The target was a Moorena protein annotated as a periplasmic inhibitor associated with P pilus assembly, Cpx signaling and zinc resistance. Its binding site was mostly helical, with methionines, leucines and phenylalanines lying among charged side chains.

Target sequence: MLLRPGYILSILMVTLTGCTAVANSNPVTSQLIPSPEGQQHPKSSRHSRLMRQLNLNQVQRQQLKAIKLEYEESIIDLRQQVSQAKHKLGELMVGTADTQTIRTQYQQVQILNQQLGELHLESMLQMREVMTPEQRIEFAQFMRQRRNQNPLSD

The starting design was a three-helix minibinder of 67 residues: SDDDEREDEELISMARRAWAADGIDEIEAFWIVMDVALDAGDAGSPRTRRKLRRARRRLESALRARQ

Nothing was measured in a lab; both the structures and the effects of mutations were computed. Each variant was made from the best binder so far, called the reference, and compared with it.

The predicted binding call for D35S+R54Y was a gain. On binder helix 2, S35 still rested against target K68, giving up aspartate's salt bridge but also removing a negative charge near target E72. On helix 3, R54 had only grazed target I76 and Q80, whereas tyrosine packed against both and hydrogen-bonded to Q80. Less repulsion or better packing could have been responsible, and both mutations entered the reference.

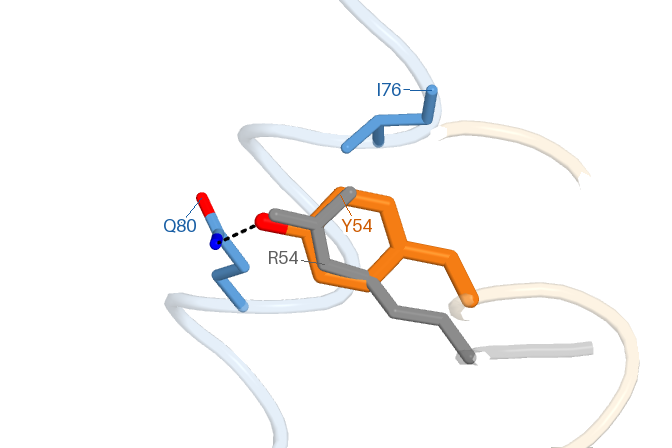
R54Y beside target I76 and Q80, with the old side chain in gray, the new in orange and target residues in blue. These views use one predicted model apiece and draw its polar contacts as dashes; the text counts only contacts that most of the models share.

The L38M+A40E variant underperformed the reference in modelled binding. Methionine on helix 2 kept leucine's contacts with target L64 and K68 and reached M51 and M127, while the new loop glutamate paired with target R61. However, binder F30 lost target A140 and M143, and binder W31 lost target M124, which may have outweighed the additions.

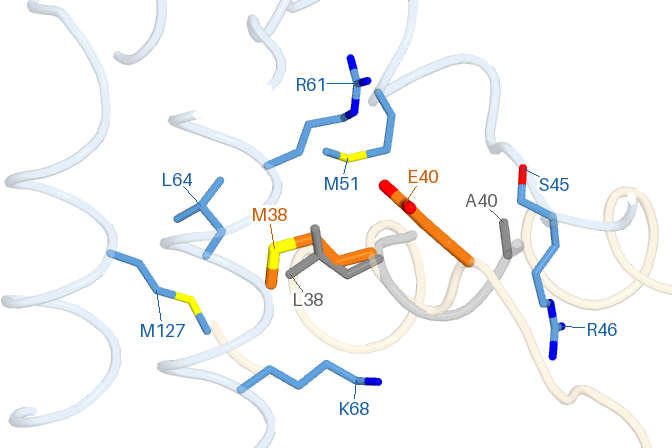
L38M+A40E with target M51, R61, L64, K68 and M127.

With K51F introduced, the binder's predicted affinity rose. The helix 3 lysine had formed a salt bridge with target E72, but it also sat near the positive target K68. Phenylalanine lay against both, suggesting that their hydrocarbon stems suited a neutral ring better than another charge. K51F was carried forward.

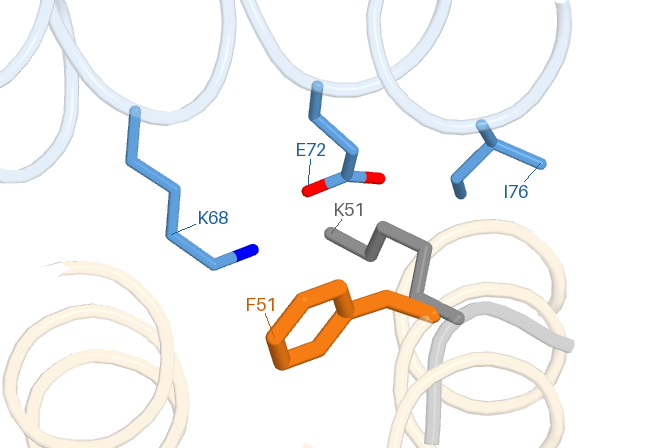
K51F near target K68, E72 and I76.

For this binder, S1D+W19Y+F30M was computed to be binding-neutral. On helix 1, W19 had leaned on target M143 and R144, while tyrosine only brushed M143. On helix 2, M30 lost target A140 but preserved phenylalanine's contacts with M124, F139 and M143, apparently enough for that nonpolar patch. The terminal aspartate hardly reached the target. The reference stayed unchanged, as it did after every tie.

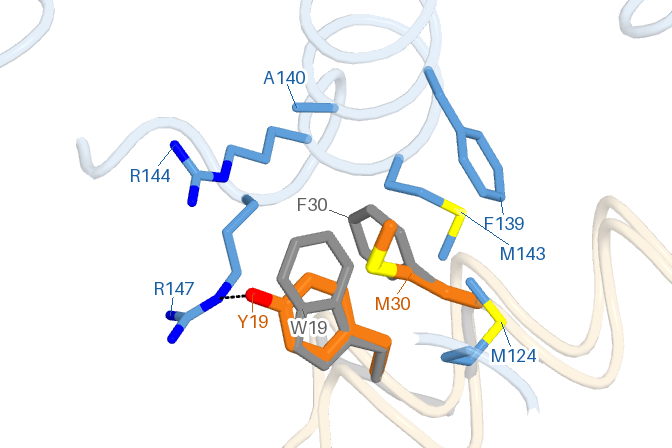
F30M and W19Y with target M124, F139, A140, M143 and R144.

Once E5R+W19F+G23A was introduced, the binder was predicted to be neither tighter nor weaker. Position 5, on helix 1, traded target S45 for R46, where any benefit from packing may have been offset by like charges. Binder F19 kept target M143 but not R144, and loop position 23 made no lasting contact before or after.

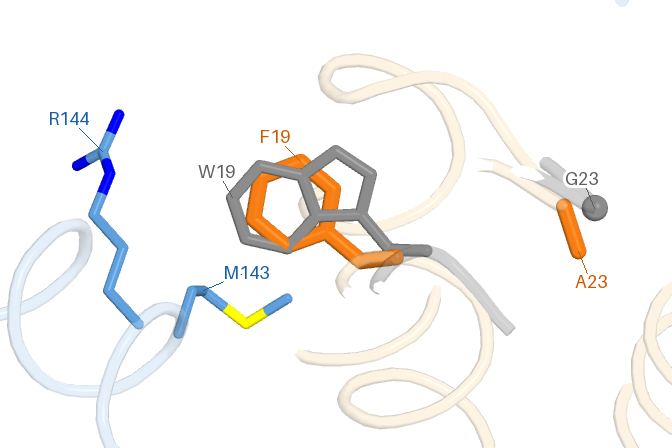
W19F and G23A, shown with target M143 and R144.

The computed call for W19L alone was no change in binding. Leucine reached target M143 and R144 just as tryptophan had, and binder E26 picked up a salt bridge to that arginine. A large aromatic ring therefore seemed unnecessary here.

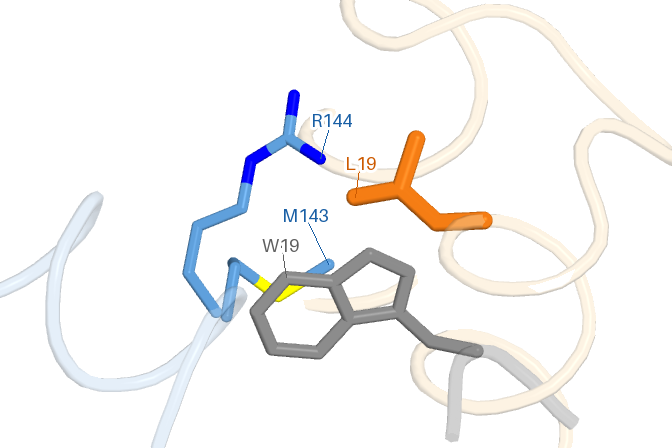
W19L beside target M143 and R144.

The R16D+W31L+F51R variant's predicted binding fell far short of the reference. On helix 1, D16 paired with target R146 but lacked arginine's hydrogen bond to the target F142 backbone. On helix 2, L31 lost tryptophan's contact with target I75 and its hydrogen bond to S123. Binder R51 bridged to target E72 while returning a positive charge to the vicinity of K68. The whole binder also shifted, and no single mutation could be blamed.

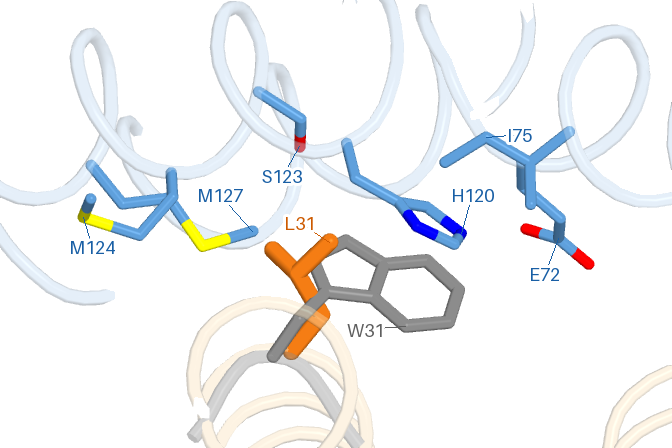
W31L among target I75, H120, S123, M124 and M127.

With E9Q+M34V+Y54I in place, modelled affinity dropped sharply. Neutralizing E9 on helix 1 removed its salt bridge and backbone hydrogen bond to target R49. On helix 2, the shorter V34 retained target M127 and F139 but no longer reached L64, while binder I54 kept target I76 and lost R79. These combined losses may explain why the binder settled into a different position.

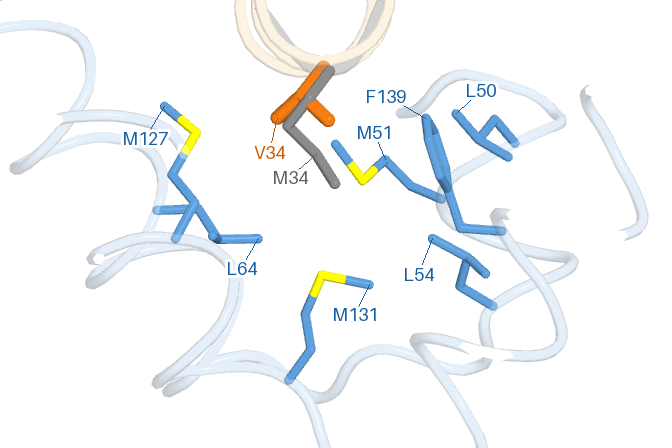
M34V with target L64, M127, F139 and their neighbors.

R16K+F30V+Y54K hindered binding in the prediction. Binder K16 preserved arginine's packing and hydrogen bond, but V30 lost target A140 and K54 lost target R79. Binder W19, I27 and M34 also shed contacts. Removing the aromatic rings seemed a likelier cause than the conservative change at 16, although the effects were not separated.

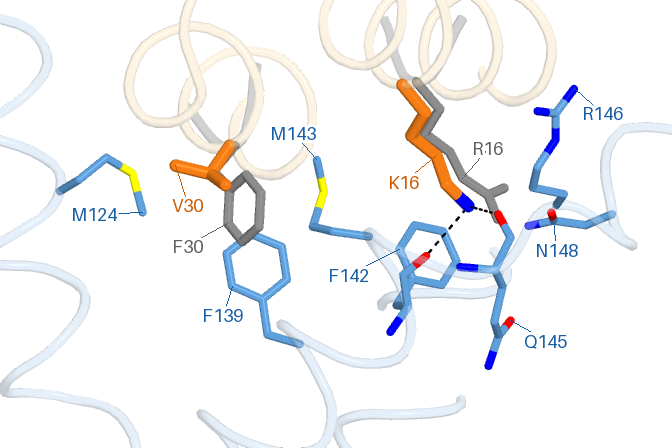
R16K and F30V with target M124, F139, F142 and M143.

Once it carried S1D+R47L+F51Q, the design became a much weaker predicted binder. On helix 3, L47 touched target E72 but could not replace arginine's hydrogen bond to the target L69 backbone. Binder Q51 contacted target I76 instead of K68 and E72, and binder F30 and M34 lost some packing too. Position 1 had no stable contact, which pointed toward the helix 3 mutations.

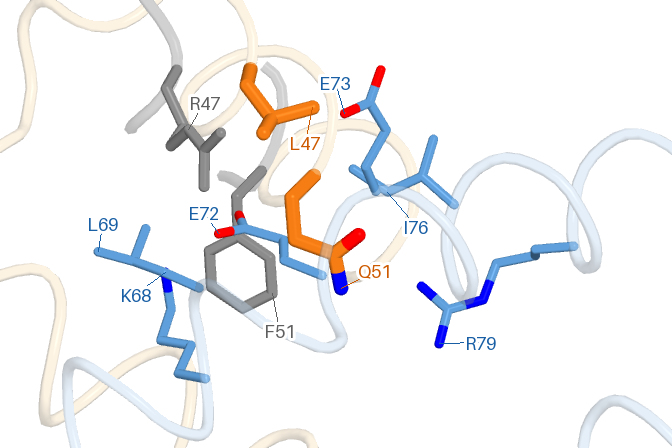
R47L and F51Q near target K68, L69, E72 and I76.

The modelled binding call for A29E+M34R+R47K was a large loss. The binder could not be placed reliably, so its new contacts were unknown. Previously, binder A29 on helix 2 had skimmed target M143, binder R47 had held target L69, and binder M34 had nestled among target L64, M127 and F139. Putting a charge into that greasy pocket was a plausible but unproven cause.

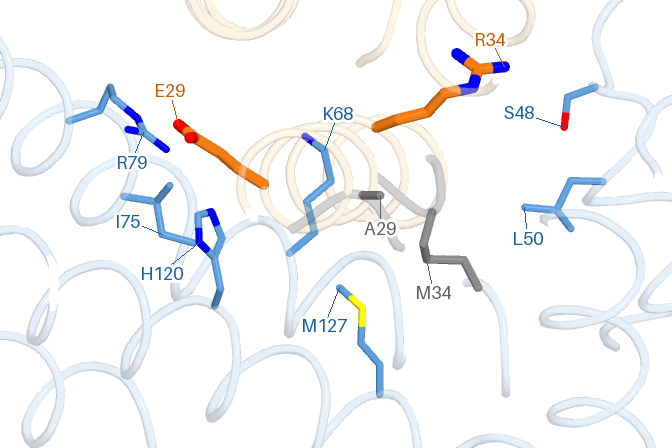
M34R and A29E, overlaid on the earlier design's pose, with target L50, K68, I75, H120 and M127.

The W19Y+F30M variant paralleled the reference in expected binding, as it had when S1D was included. Binder Y19 again made only glancing contact with target M143, while binder M30 covered target M124, F139 and M143. Binder V33 gained target F142, perhaps compensating for the lost packing.

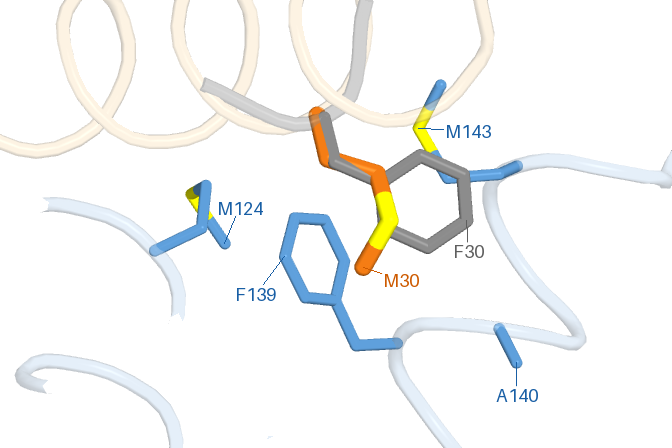
F30M beside target M124, F139, A140 and M143.

With S35A introduced, computed affinity held steady. Alanine sat against target K68 as serine had, suggesting that the hydroxyl contributed little and that either small, uncharged side chain would serve.

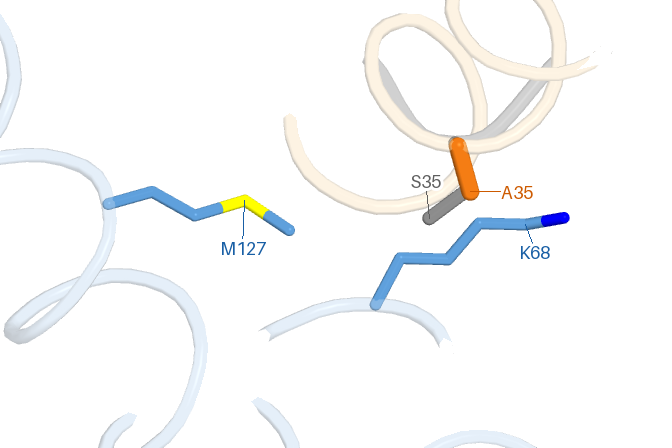
S35A with target K68 and M127.

For this binder, I27Y+L38F was predicted to hinder binding. Both mutations put larger rings on helix 2. Y27 lost target M124, while F38 reached target L56 at the expense of K65 and K68. Binder W31 also lost its hydrogen bond to target S123, so the extra bulk may have disturbed how the helix sat.

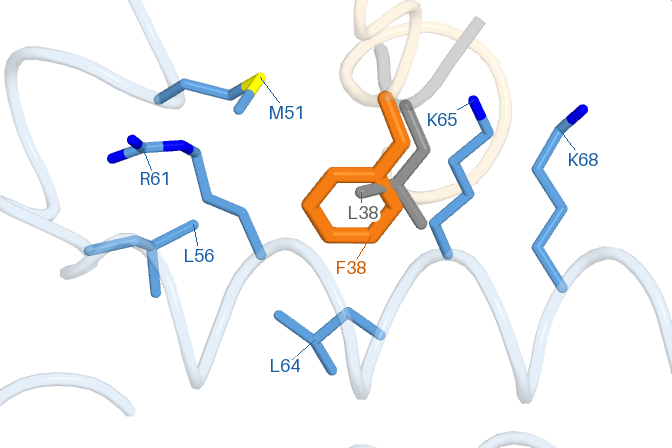
L38F among target M51, L56, L64, K65 and K68.

Once R16L was introduced, modelled binding became neither tighter nor weaker. Leucine gave up the hydrogen bond to the target F142 backbone, but lay against target M143, R146 and R147 and removed a positive charge near R49. That hydrogen bond appeared to be replaceable.

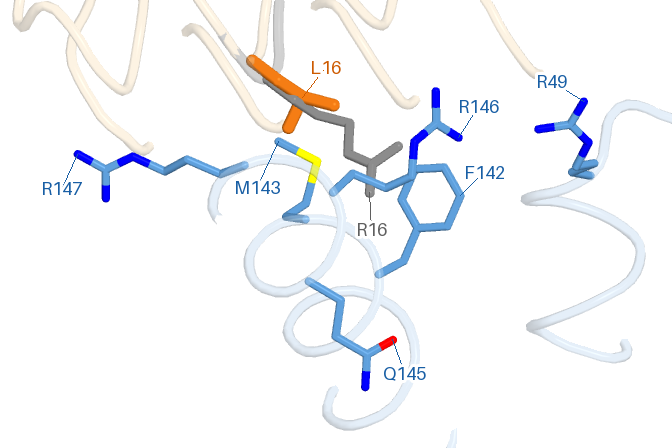
R16L with target R49, F142, M143, R146 and R147.

For D8R+D39S+R66V, the predicted binding call was a gain. On helix 1, R8 hydrogen-bonded to the backbone of target loop residue S45, where aspartate had made no lasting contact. On helix 2, S39 surrendered salt bridges to target K65 and K68, and position 66 on helix 3 stayed out of the interface. Binder M34 also gained target L50, and binder A40 gained target H47. The new contacts may have helped, but credit could not be divided. All three mutations joined the reference.

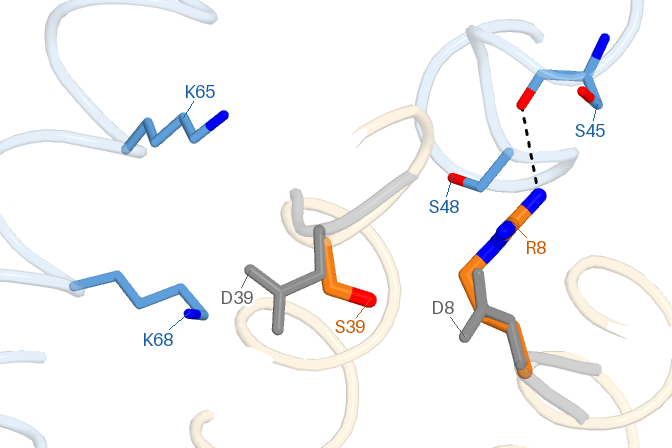
D39S and D8R with target S45, S48, K65 and K68.

The F30M+W31F variant matched this new reference in predicted binding. Binder M30 again kept most of phenylalanine's contacts. Binder F31 lost target E72 and could not hydrogen-bond to S123, yet it retained I75, H120 and M124 and added M127. Aromatic packing therefore seemed to matter more here than the hydrogen bond.

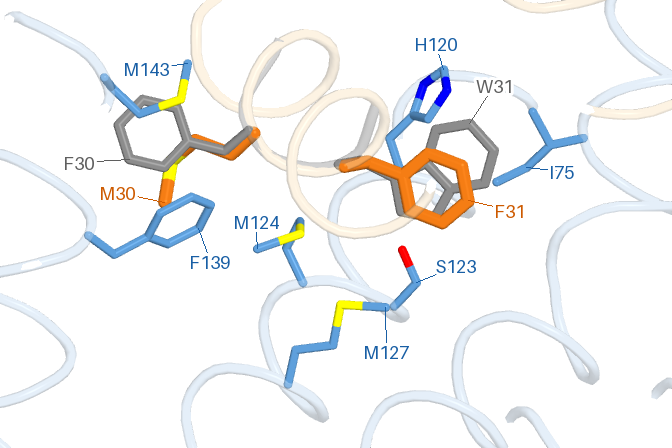
W31F and F30M among target I75, H120, S123, M124 and F139.

The best design overall carried D8R+D35S+D39S+K51F+R54Y+R66V. Its interface was modelled with confidence, and its predicted binding was far better than that of the start.

Final sequence: SDDDEREREELISMARRAWAADGIDEIEAFWIVMSVALSAGDAGSPRTRRFLRYARRRLESALRAVQ

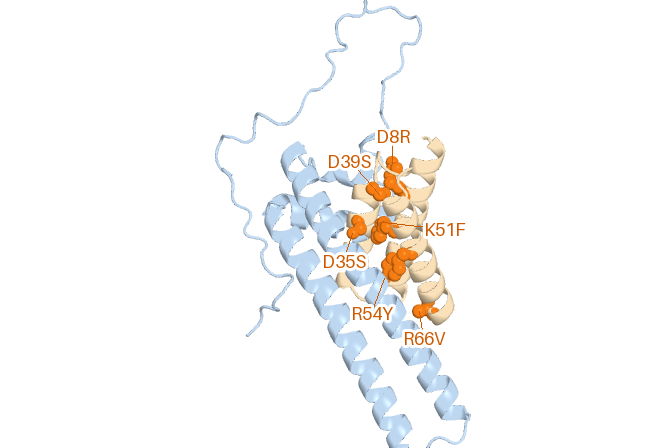
The final complex, with the target in pale blue, the binder in pale orange and side chains that differ from the start as orange spheres.

Against this target, the predictions favored a nonpolar face on binder helix 2. It had phenylalanine or methionine at 30 against target M124, F139 and M143, an aromatic at 31 beside target I75 and H120, and methionine at 34 reaching target L64, M127 and F139. Binder I27 and L38 flanked this core, with a small, neutral residue at 35. On helix 3, the favored combination was F51 against target K68, Y54 against target I76 and R79, and R47 at the backbone of target L69 and the acidic E72 and E73. Helix 1 supplied polar contacts from R8 and E9 to target S45 and R49, and accepted leucine at either 16 or 19.

The changes to avoid all came from combined mutations, so each remained only a suspect: valine at binder position 30 or 34, leucine at 31, a charge at 34, bulky rings at 27 and 38, loss of the polar contacts at 9 and 47, and loss of the rings at 51 and 54. Salt bridges alone were a poor guide, since every improved variant gave up at least one. The predictions generally favored well-fitted nonpolar packing, even alongside the target's charged residues.